# Substitutions at the interface of a minibinder with an IS110 family transposase

Target, an IS110 family transposase from Methanomassiliicoccales (possibly a single domain of it): MRIAIGIDLHSKRSVANAVYAEYGDVPERHAKFLREFNEAFSDFPSTPKWFKKMADTLQKHEAWILIENSTKTHDVYWYLTNLGMNVVIAQAQDLYRITKSVKKTDRNDSSELAGYMRRRIHGECEFAECYMPSPEWMTRRELCRGLSAEKDYLAVTKRRIRAHLLLHGIKLTREYGDITCDRALKELADYKDPYLMMQIKYAIDCRKRVDFNERVVEQTFSGMRMYELIHSIPGFGILSAAYFTSLIIDVSRFPNSSSFTASFGVVPKMRSSADSNPNCSTTHRGDEMARYLLMFCVLSHVKHVPKSVVSKMYRRLVAKGKKKREALVAAGRKLLTVVYAVLRDDRMYVADLDELIRSREEEDGQREDLTFEDLSEKEDKFD

Starting design, a 64-residue minibinder: MDDFSTDELREIVLRHADDYFRDFLNRFFRRFRKNQFDEDSFSSDYWSRRFRFLLEVFLKVFFS

This is the structural model for those sequences.
């Protein structure tokens, strides 16, 4: 029997509802099973014991389970999937837009999810599914977030040092790109300033943590084809190449450059294929860290490859009077198309790739006009 | 590495860790433990895979 199941998952209690997946009359034997299932799981503890009991009850059937994404969903997804269940995770906002549902009771919520799953089985309902990375991929991603956090602490220390030098009119013997390099820290220490001595201690400790975390990330990702491809693009260092690898996982998830680019949320909400919905049906809140890192990738790329398509675009936009943030976002979208092309073609970055990307854009007549109003409505996050 | 249990891998990592690496490792495990103390216990398989993967990465860093 094919079964559509909705689970309203909460931290302590859950509610499940199962329906026959096929349309038409339900055979009595199946109807009896579904009634008994719905009685047994109408209100149950959100525990592995109870979800295993559910999975064991379903093992002789083809069960399709829909759960809305929440903080607890990732480990429940993998628990049920490892028990052989077919689990689908949906973005809650997307489901409500599709159905235009009004307020429901708790039982109606599980029943409603079962109905969405049934319609989905028949191709009558589409919603954005959450891609659920493996435990190993989630760990790789967390290692990248850890490295980024340590780099942020070091950046704070650098800003504090520079602010103190400015406040006290202290001029160093040279201009340091990295105020926390060994030569710079040695010169700072010679002032015997108590505040600088404290910041020097923080900088040394932060650098040790950054260096160690960077070795961990590099060891984790070195040798992966996707990592090596992204890392070959000027502007993508160890952290940014690793983090984008951990978000993409498999480039085949993205059928085209537009879907790839949109997945990182570099696109303002104006590109709403859901002009029929209050919220975009392909809403891409994206990854805040990905957007943050991408801006630094663009700045580095422009510096090191001044004649690239991306760099020319950035400088042209700035010359036309675009705000720096708006120009960075636009160039970031273009840089993501370079990432996609490198990955799809399975070829290291080279100057020939820039020409190929330009040619494809001319063929596609790509003229997407990004609105910058959404970006200027928010504070400059990249400060 | 497939021949070792997670507890065996943890002992190997801790035996070869210096004080700085041990402190880093403990900070990282505390973050995983915070996620593990979710009020359900779904974590036994999911978090075990994450923890074992982390130990394997650290062994590679330490012995490379």
């Amino acid at each position: 029997m094919r079964i559509a199941i909705g689970i309203d998952l909460h931290s302590k209690r859950s509610v499940a509802n199962a329906v026959y997946a096929e349309y038409g009359d339900v055979p009595e034997r199946h109807a009896k099973f579904l009634r008994e299932f719905n009685e047994a799981f109408s209100d149950f503890p959100s525990t592995p014991k109870w979800f295993k009991k559910m999975a064991d009850t379903l093992q002789k059937h083809e069960a399709w389970i829909l759960i809305e994404n929440s903080t607890k969903t990732h480990d429940v997804y993998w628990y049920l999937t490892n028990l052989g269940m077919n689990v689908v995770i949906a973005q809650a906002q997307d489901l409500y837009r599709i159905t235009k549902s009004v307020k429901k009771t708790d039982r109606n919520d599980s029943s409603e999810l079962a109905g969405y799953m049934r319609r989905r089985i028949h191709g009558e309902c589409e919603f954005a599914e959450c891609y659920m990375p493996s435990p190993e991929w989630m760990t790789r991603r967390e290692l990248c977030r850890g490295l980024s956090a340590e780099k942020d602490y070091l950046a704070v220390t650098k800003r504090r040092i520079r602010a103190h030098l400015l406040l006290h009119g202290i001029k160093l013997t040279r201009e340091y790109g990295d105020i926390t390099c060994d030569r710079a820290l040695k010169e700072l220490a010679d002032y015997k300033d108590p505040y600088l001595m404290m910041q020097i201690k923080y900088a040394i400790d932060c650098r040790k943590r950054v260096d160690f975390n960077e070795r961990v990330v590099e060891q984790t990702f070195s040798g992966m084809r996707m990592y090596e491809l992204i890392h070959s693009i000027p502007g993508f260092g160890i952290l940014s190449a690793a983090y984008f690898t951990s978000l993409i996982i498999d480039v085949s998830r993205f059928p085209n450059s537009s879907s790839f680019t949109a997945s990182f949320g570099v696109v303002p909400k104006m590109r709403s294929s859901a002009d029929s919905n209050p919220n975009c049906s392909t809403t891409h809140r994206g990854d805040e860290m990905a957007r943050y890192l991408l801006m630094f990738c663009v700045l580095s790329h422009v510096k090191h490859v001044p004649k690239s398509v991306v760099s020319k675009m950035y400088r042209r936009l700035v010359a036309k009077g675009k705000k720096k943030r708006e120009a960075l976002v636009a160039a970031g979208r273009k840089l993501l198309t370079v990432v996609y092309a490198v990955l799809r073609d399975d070829r290291m970055y080279v100057a020939d790739l820039d020409e190929l990307i330009r040619s494809r854009e001319e063929e596609d007549g790509q003229r997407e006009d990004l609105t910058f109003e959404d970006l200027s409505e928010k504070e400059d996050k990249f400060d | 590495m497939d021949d070792f249990s997670t507890d065996e891998l943890r002992e190997i990592v801790l035996r070869h860790a210096d004080d700085y690496f041990r402190d880093f490792l403990n900070r990282f495990f505390r973050r995983f433990r915070k996620n593990q103390f979710d009020e359900d216990s779904f974590s036994s398989d999911y978090w075990s895979r994450r923890f074992r993967f982390l130990l394997e990465v650290f062994l590679k860093v330490f012995f490379s």

The target site is mostly helical. At one end, Pro48, Phe51, Asp75 and Tyr79 meet the loop between the binder's second and third helices. Binder helix 3 then runs past the target's Pro135, Glu136, Thr139 and Leu143 to Val216 and Gln219, while helix 2 lies against Arg209 and Phe212.

All structures and binding changes described here come from computational modelling, not from measurement. Every substitution is in the binder, and each mutant is compared with the baseline, the best design up to that point.

## Helix 3 and its neighbours

The first mutant combines Phe24→Tyr in helix 2, Ser41→Ala in the loop and Val57→Ser in helix 3. The original residues only graze the target, at Asn213, Pro48 and Val216/Thr220, respectively. The ranking is essentially unchanged, and the baseline stays. Tyr24 gains a hydrogen bond to the target's Asn213, while Ala41 and Ser57 remain peripheral. The new bond may be worth little, or the other substitutions may offset it.

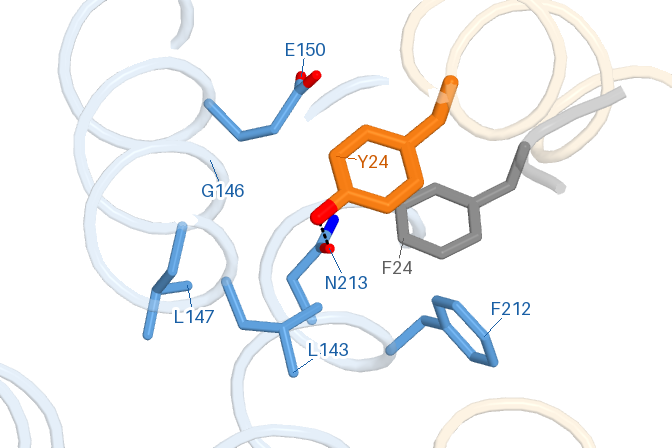
Phe24→Tyr near the target's Leu143, Glu150, Phe212 and Asn213, with the old side chain in gray, the new one in orange and target residues in blue. Only one of the repeated predictions is pictured each time, with dashes for its possible hydrogen bonds; the text goes by what most predictions agree on, which may be fewer bonds.

Tyr46→Ser removes a helix 3 ring that rests against the target's His74, Trp78 and Pro135. This mutant ranks level with the baseline and is not retained. Serine only brushes Asp75 and Pro135, so the ring's packing apparently contributes little to predicted binding.

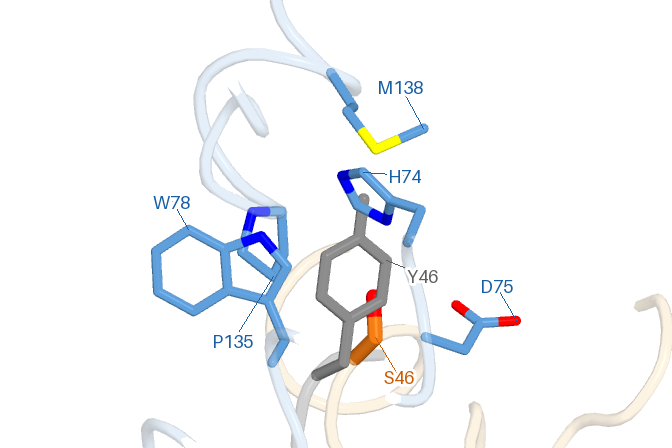
Tyr46→Ser beside the target's His74, Trp78 and Pro135.

Ser41→Asp, Phe42→Lys and Arg49→Met are made together. Ser41 lies at the edge of the target's Pro48, Phe42 sits in the patch around Pro48, Phe51 and Tyr79, and Arg49 forms a salt bridge with Glu136. The result is a predicted loss. Lys42 finds no stable partner, Met49 keeps only a contact with Pro135, and the binder's Asp45 loses its hydrogen bond to Asn82. Asp41 and the binder's Phe37 now lean on Pro48. Both the vacated hydrophobic patch and the missing salt bridge are plausible causes.

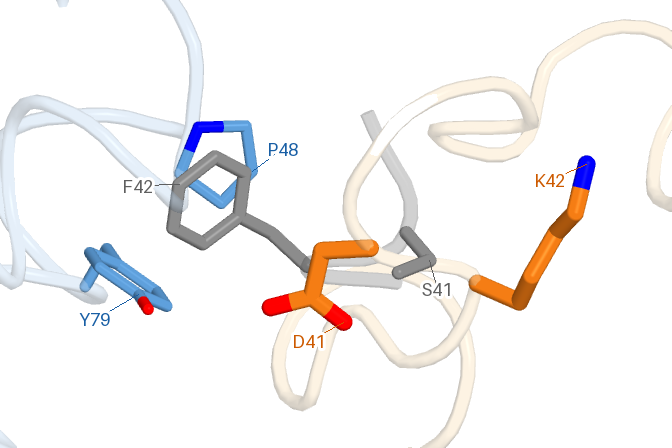
Phe42→Lys and Ser41→Asp near the target's Pro48 and Tyr79, with the old binder superimposed on the new pose.

Tyr46→Thr, Arg50→Met and Leu54→Thr all fall in helix 3. Besides the Tyr46 contacts above, Arg50 lies along the target's Pro135 and Met138 and hydrogen-bonds to Thr139, and Leu54 covers Thr139 and Leu143. No clear difference in rank emerges, so the baseline stands. Thr46 still meets Pro135, and Thr54 hardly reaches Thr139. Met50 gives up the hydrogen bond but preserves the packing, suggesting that a long, flexible chain can do much of the arginine's work.

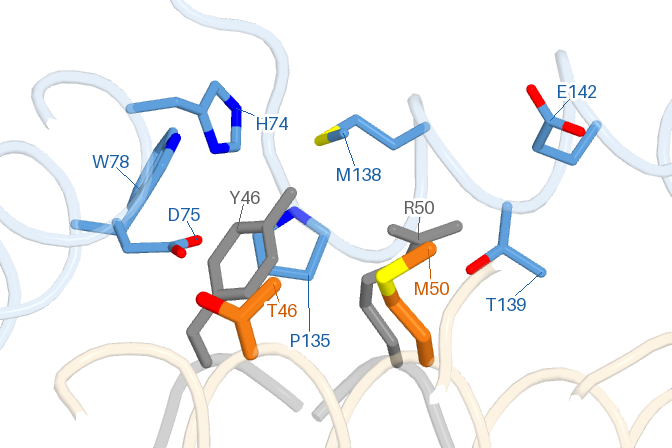
Tyr46→Thr and Arg50→Met near the target's Trp78, Pro135, Met138 and Thr139.

Val57→Ile enlarges a residue in marginal contact with the target's Val216 and Thr220. The predicted effect is neutral, and the mutant is set aside. Isoleucine settles against Thr220, but this small addition of nonpolar surface seems insufficient by itself.

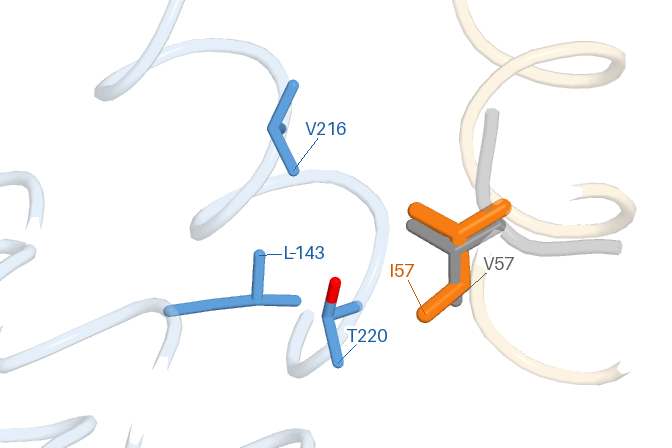
Val57→Ile among the target's Leu143, Val216 and Thr220.

Arg50→His shortens the side chain that spans the target's Pro135, Met138 and Thr139. It ranks worse. Histidine still hydrogen-bonds to Thr139 but no longer covers Pro135 or Met138. Although binder Val57 gains packing on Val216, the Phe42–Lys72, Asp45–Asn82 and Tyr46–Trp78 binder–target contacts disappear. Together with the methionine mutant, this suggests that reach and packing matter more here than the hydrogen bond.

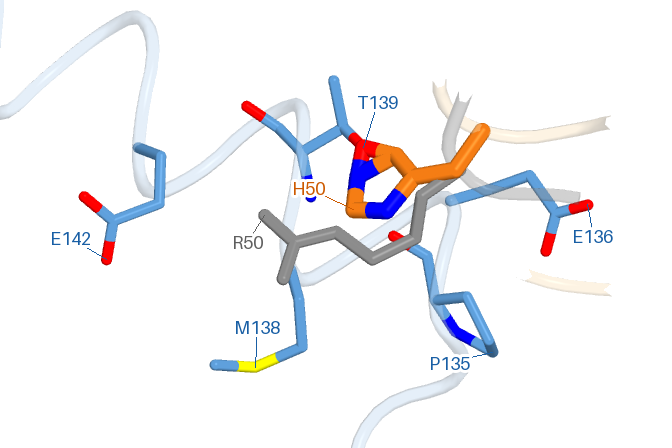
Arg50→His beside the target's Pro135, Met138 and Thr139.

The next mutant carries Glu39→Gln, Leu54→Asn and Lys60→Glu. Glu39, in the loop, has no persistent partner, whereas Leu54 contacts the target's Thr139 and Leu143 and Lys60 contacts Gln219. A predicted loss follows, and the binder cannot be placed reliably, so its new contacts are unknown. A polar amide facing Leu143 or the charge reversal at position 60 could be responsible, although the earlier mutant with polar Thr54 held its rank.

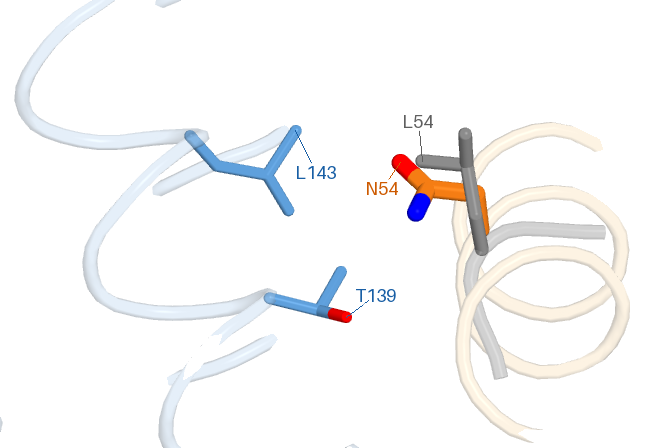
Leu54→Asn with the target's Thr139 and Leu143.

Glu39→Pro and Ser43→Ala alter loop residues with no lasting target contact, and are joined by Val57→Ile near the target's Val216 and Thr220. This combination ranks better and becomes the baseline. Pro39 and Ala43 lightly touch Pro48 and Asp75, respectively, and Ile57 again meets Thr220. Because Ile57 alone was neutral, the gain probably involves the loop, perhaps through proline restricting its flexibility, but the individual contributions are unresolved.

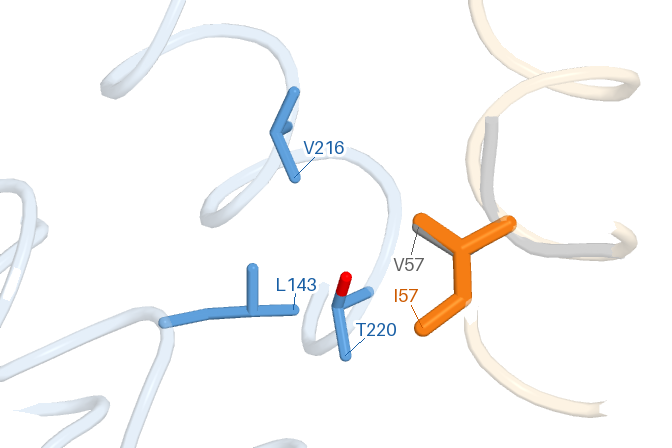
Val57→Ile with the target's Leu143, Val216 and Thr220.

## Helix 2 and the start of helix 3

Tyr20→Ile replaces a helix 2 ring that, in this baseline, lies against the target's Arg209 and Phe212. The mutant ranks worse. Isoleucine retains only Arg209, probably because a short, branched side chain cannot span the same surface.

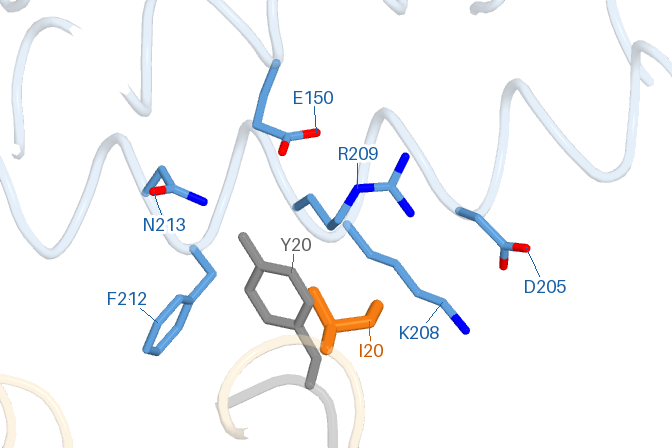
Tyr20→Ile near the target's Glu150, Arg209, Phe212 and Asn213.

Phe21→Gln changes the neighbouring residue, which rests on the target's Phe212. It gives a predicted gain and is carried forward. Glutamine maintains the Phe212 contact, and the binder's Ile57 now also reaches Val216. An aromatic pair is evidently unnecessary here, and the slimmer side chain may let the helices seat more closely.

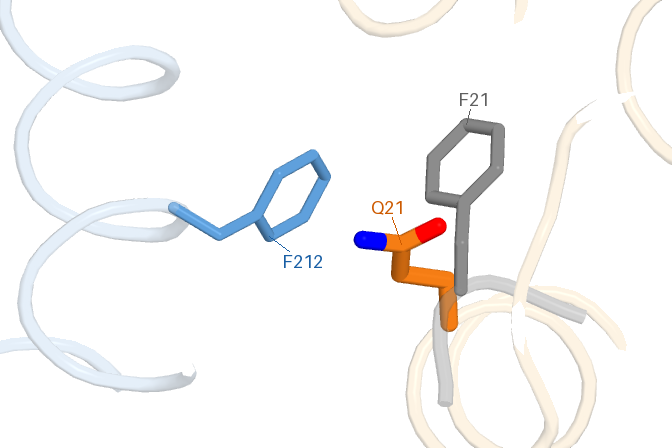
Phe21→Gln against the target's Phe212.

Arg49→His tests a helix 3 residue that now hydrogen-bonds to the target's Asn82, as well as contacting Pro135 and pairing with Glu136. The predicted loss is large. Histidine only skims Glu136, and the binder's Phe28 loses contact with Glu142. Shorter and mostly uncharged, histidine is probably unable to replace arginine's salt bridge.

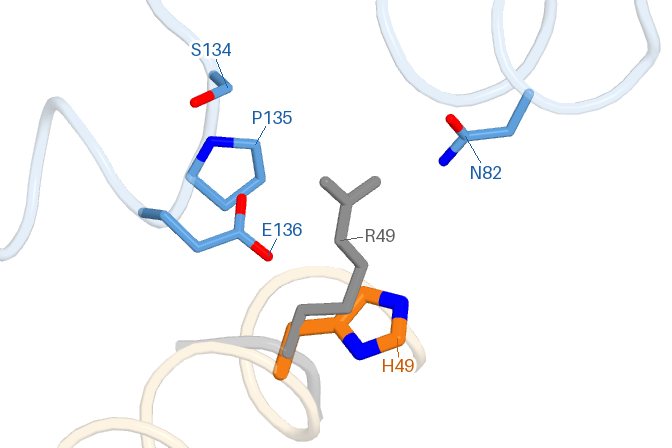
Arg49→His near the target's Asn82, Pro135 and Glu136.

Tyr20→Leu is made in a baseline where the tyrosine hydrogen-bonds to the target's Glu150 and Asn213 and lies against Glu150 and Arg209. It ranks far worse. Leucine makes only glancing contacts with Asp205, Lys208 and Arg209, and the binder's Ile57 and Val61 lose their packing on Val216 and Phe212, respectively. Tyrosine's ring and hydroxyl thus appear to help position this whole end of the binder.

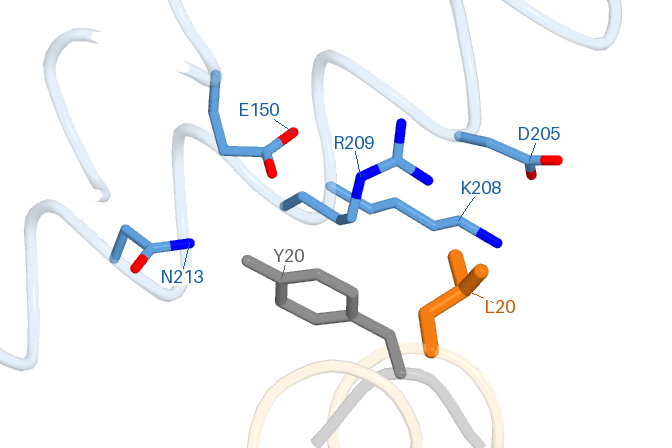
Tyr20→Leu near the target's Glu150, Arg209 and Asn213.

## The loop and its flanking helices

Phe42→Leu reduces the loop residue that touches the target's Ser46, Thr47, Pro48, Phe51, Lys72, Asp75, Val76 and Tyr79. The mutant ranks better and replaces the baseline. Leucine keeps Pro48, Phe51, Asp75 and Tyr79, and the binder's Asp40 comes to rest on Thr47, while Arg49 loses its hydrogen bond to Asn82. A smaller hydrophobic group may fit the patch more comfortably, despite touching less of it.

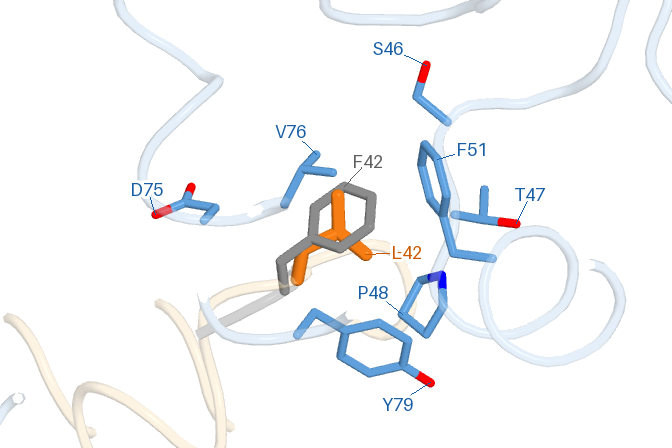
Phe42→Leu among the target's Pro48, Phe51, Asp75 and Tyr79.

Tyr20→Lys, Pro39→Trp and Asp45→Asn are introduced together. Tyr20 bonds to the target's Glu150 and Asn213, Pro39 grazes Pro48, and Asp45 currently has no stable partner. The outcome is a large predicted loss. Lys20 forms a salt bridge with Asp205, Trp39 makes no lasting contact, and Asn45 just reaches Asn82. The binder shifts, losing the contacts of its Phe24, Phe28 and Asp40 with Leu143, Glu142 and Thr47, respectively. Removing Tyr20 is a likely contributor, given the single substitutions there, but the other changes may add to the loss.

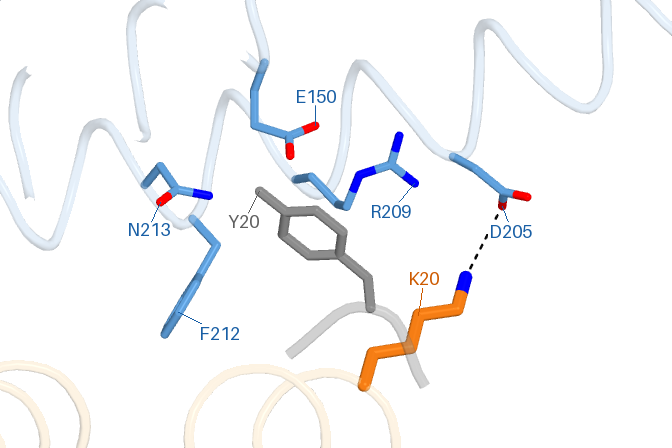
Tyr20→Lys near the target's Glu150, Asp205, Arg209 and Asn213.

Arg31→Thr, Tyr46→Glu and Arg49→Lys affect both helices. The arginines pair with the target's Glu142 and Glu136, respectively, and Tyr46 lies on His74, Trp78 and Pro135. This mutant ranks far worse. Both salt bridges vanish, even though Lys49 remains positive and still touches Pro135. Glu46 hydrogen-bonds to His74 but brings a negative charge close to Asp75. Poorer charge complementarity is the likely explanation, though no single substitution can be blamed.

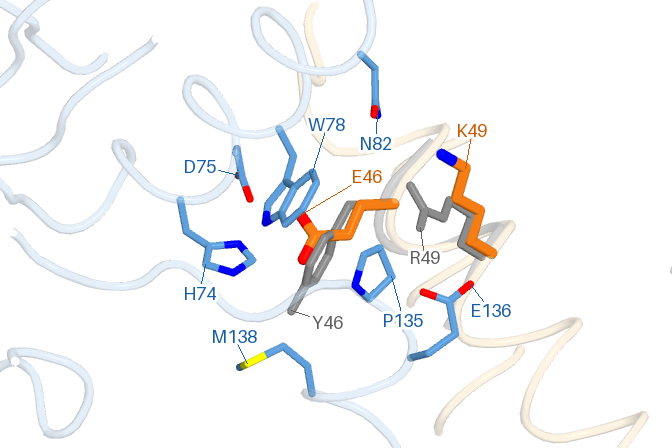
Tyr46→Glu and Arg49→Lys near the target's His74, Asp75, Pro135 and Glu136.

Lys60→Arg conserves the charge of a helix 3 residue that leans on the target's Gln219. It produces a predicted loss and is not kept. Arginine makes the same contact, so the contacts do not explain the result.

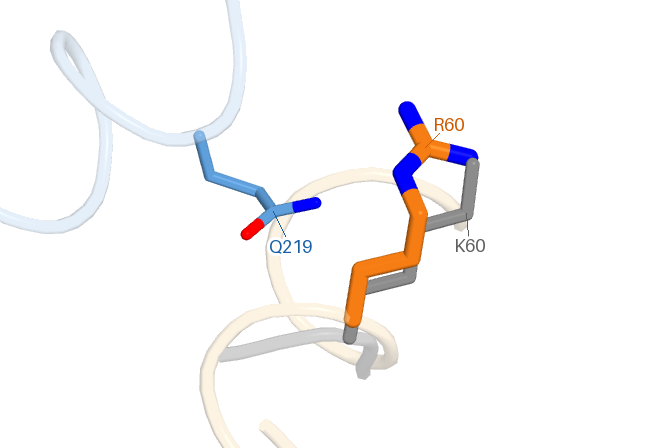
Lys60→Arg beside the target's Gln219.

## The complete interface

The best design carries Phe21→Gln, Glu39→Pro, Phe42→Leu, Ser43→Ala and Val57→Ile. It ranks far better than the starting design, and its interface is predicted with confidence.

Final sequence: MDDFSTDELREIVLRHADDYQRDFLNRFFRRFRKNQFDPDSLASDYWSRRFRFLLEIFLKVFFS

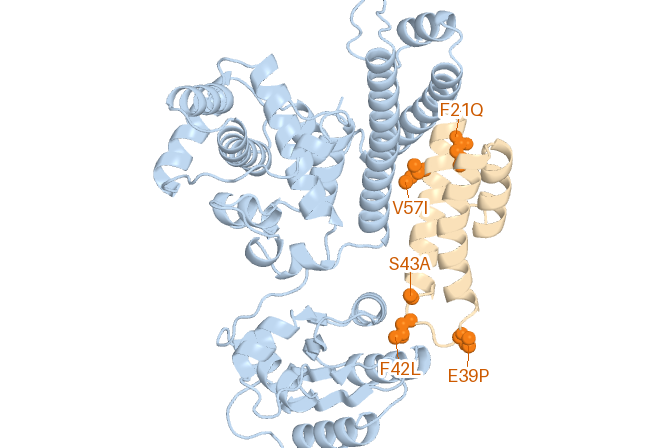
The whole final complex, with the target in pale blue, the binder in pale orange and side chains that differ from the start as orange spheres.

The predictions favor a binder with tyrosine at position 20, bonding to the target's Glu150 and Asn213, and arginine at 49, pairing with Glu136. Leucine is preferred to phenylalanine at 42, in the patch around the target's Pro48 and Tyr79, and glutamine to phenylalanine at 21, against Phe212. Position 50 suits a long side chain lying along the target's Pro135 and Met138, and position 60 prefers lysine to arginine. Pro39, Ala43 and Ile57 are supported as a group.

The binder's Phe53, Leu54, Ile57, Phe58, Val61 and Phe62 form a nonpolar face running from the target's Thr139 and Leu143 to Phe212 and Val216, and its Arg31 and Arg50 pair with Glu142. Most of these contacts are not tested individually. Position 46 tolerates small, uncharged residues.

The predictions disfavor aliphatic residues at binder position 20 and histidine at 49 or 50. On the weaker evidence of combined substitutions, they also argue against lysine at 20, 42 or 49, methionine at 49, and an acidic side chain at 46, next to the target's Asp75.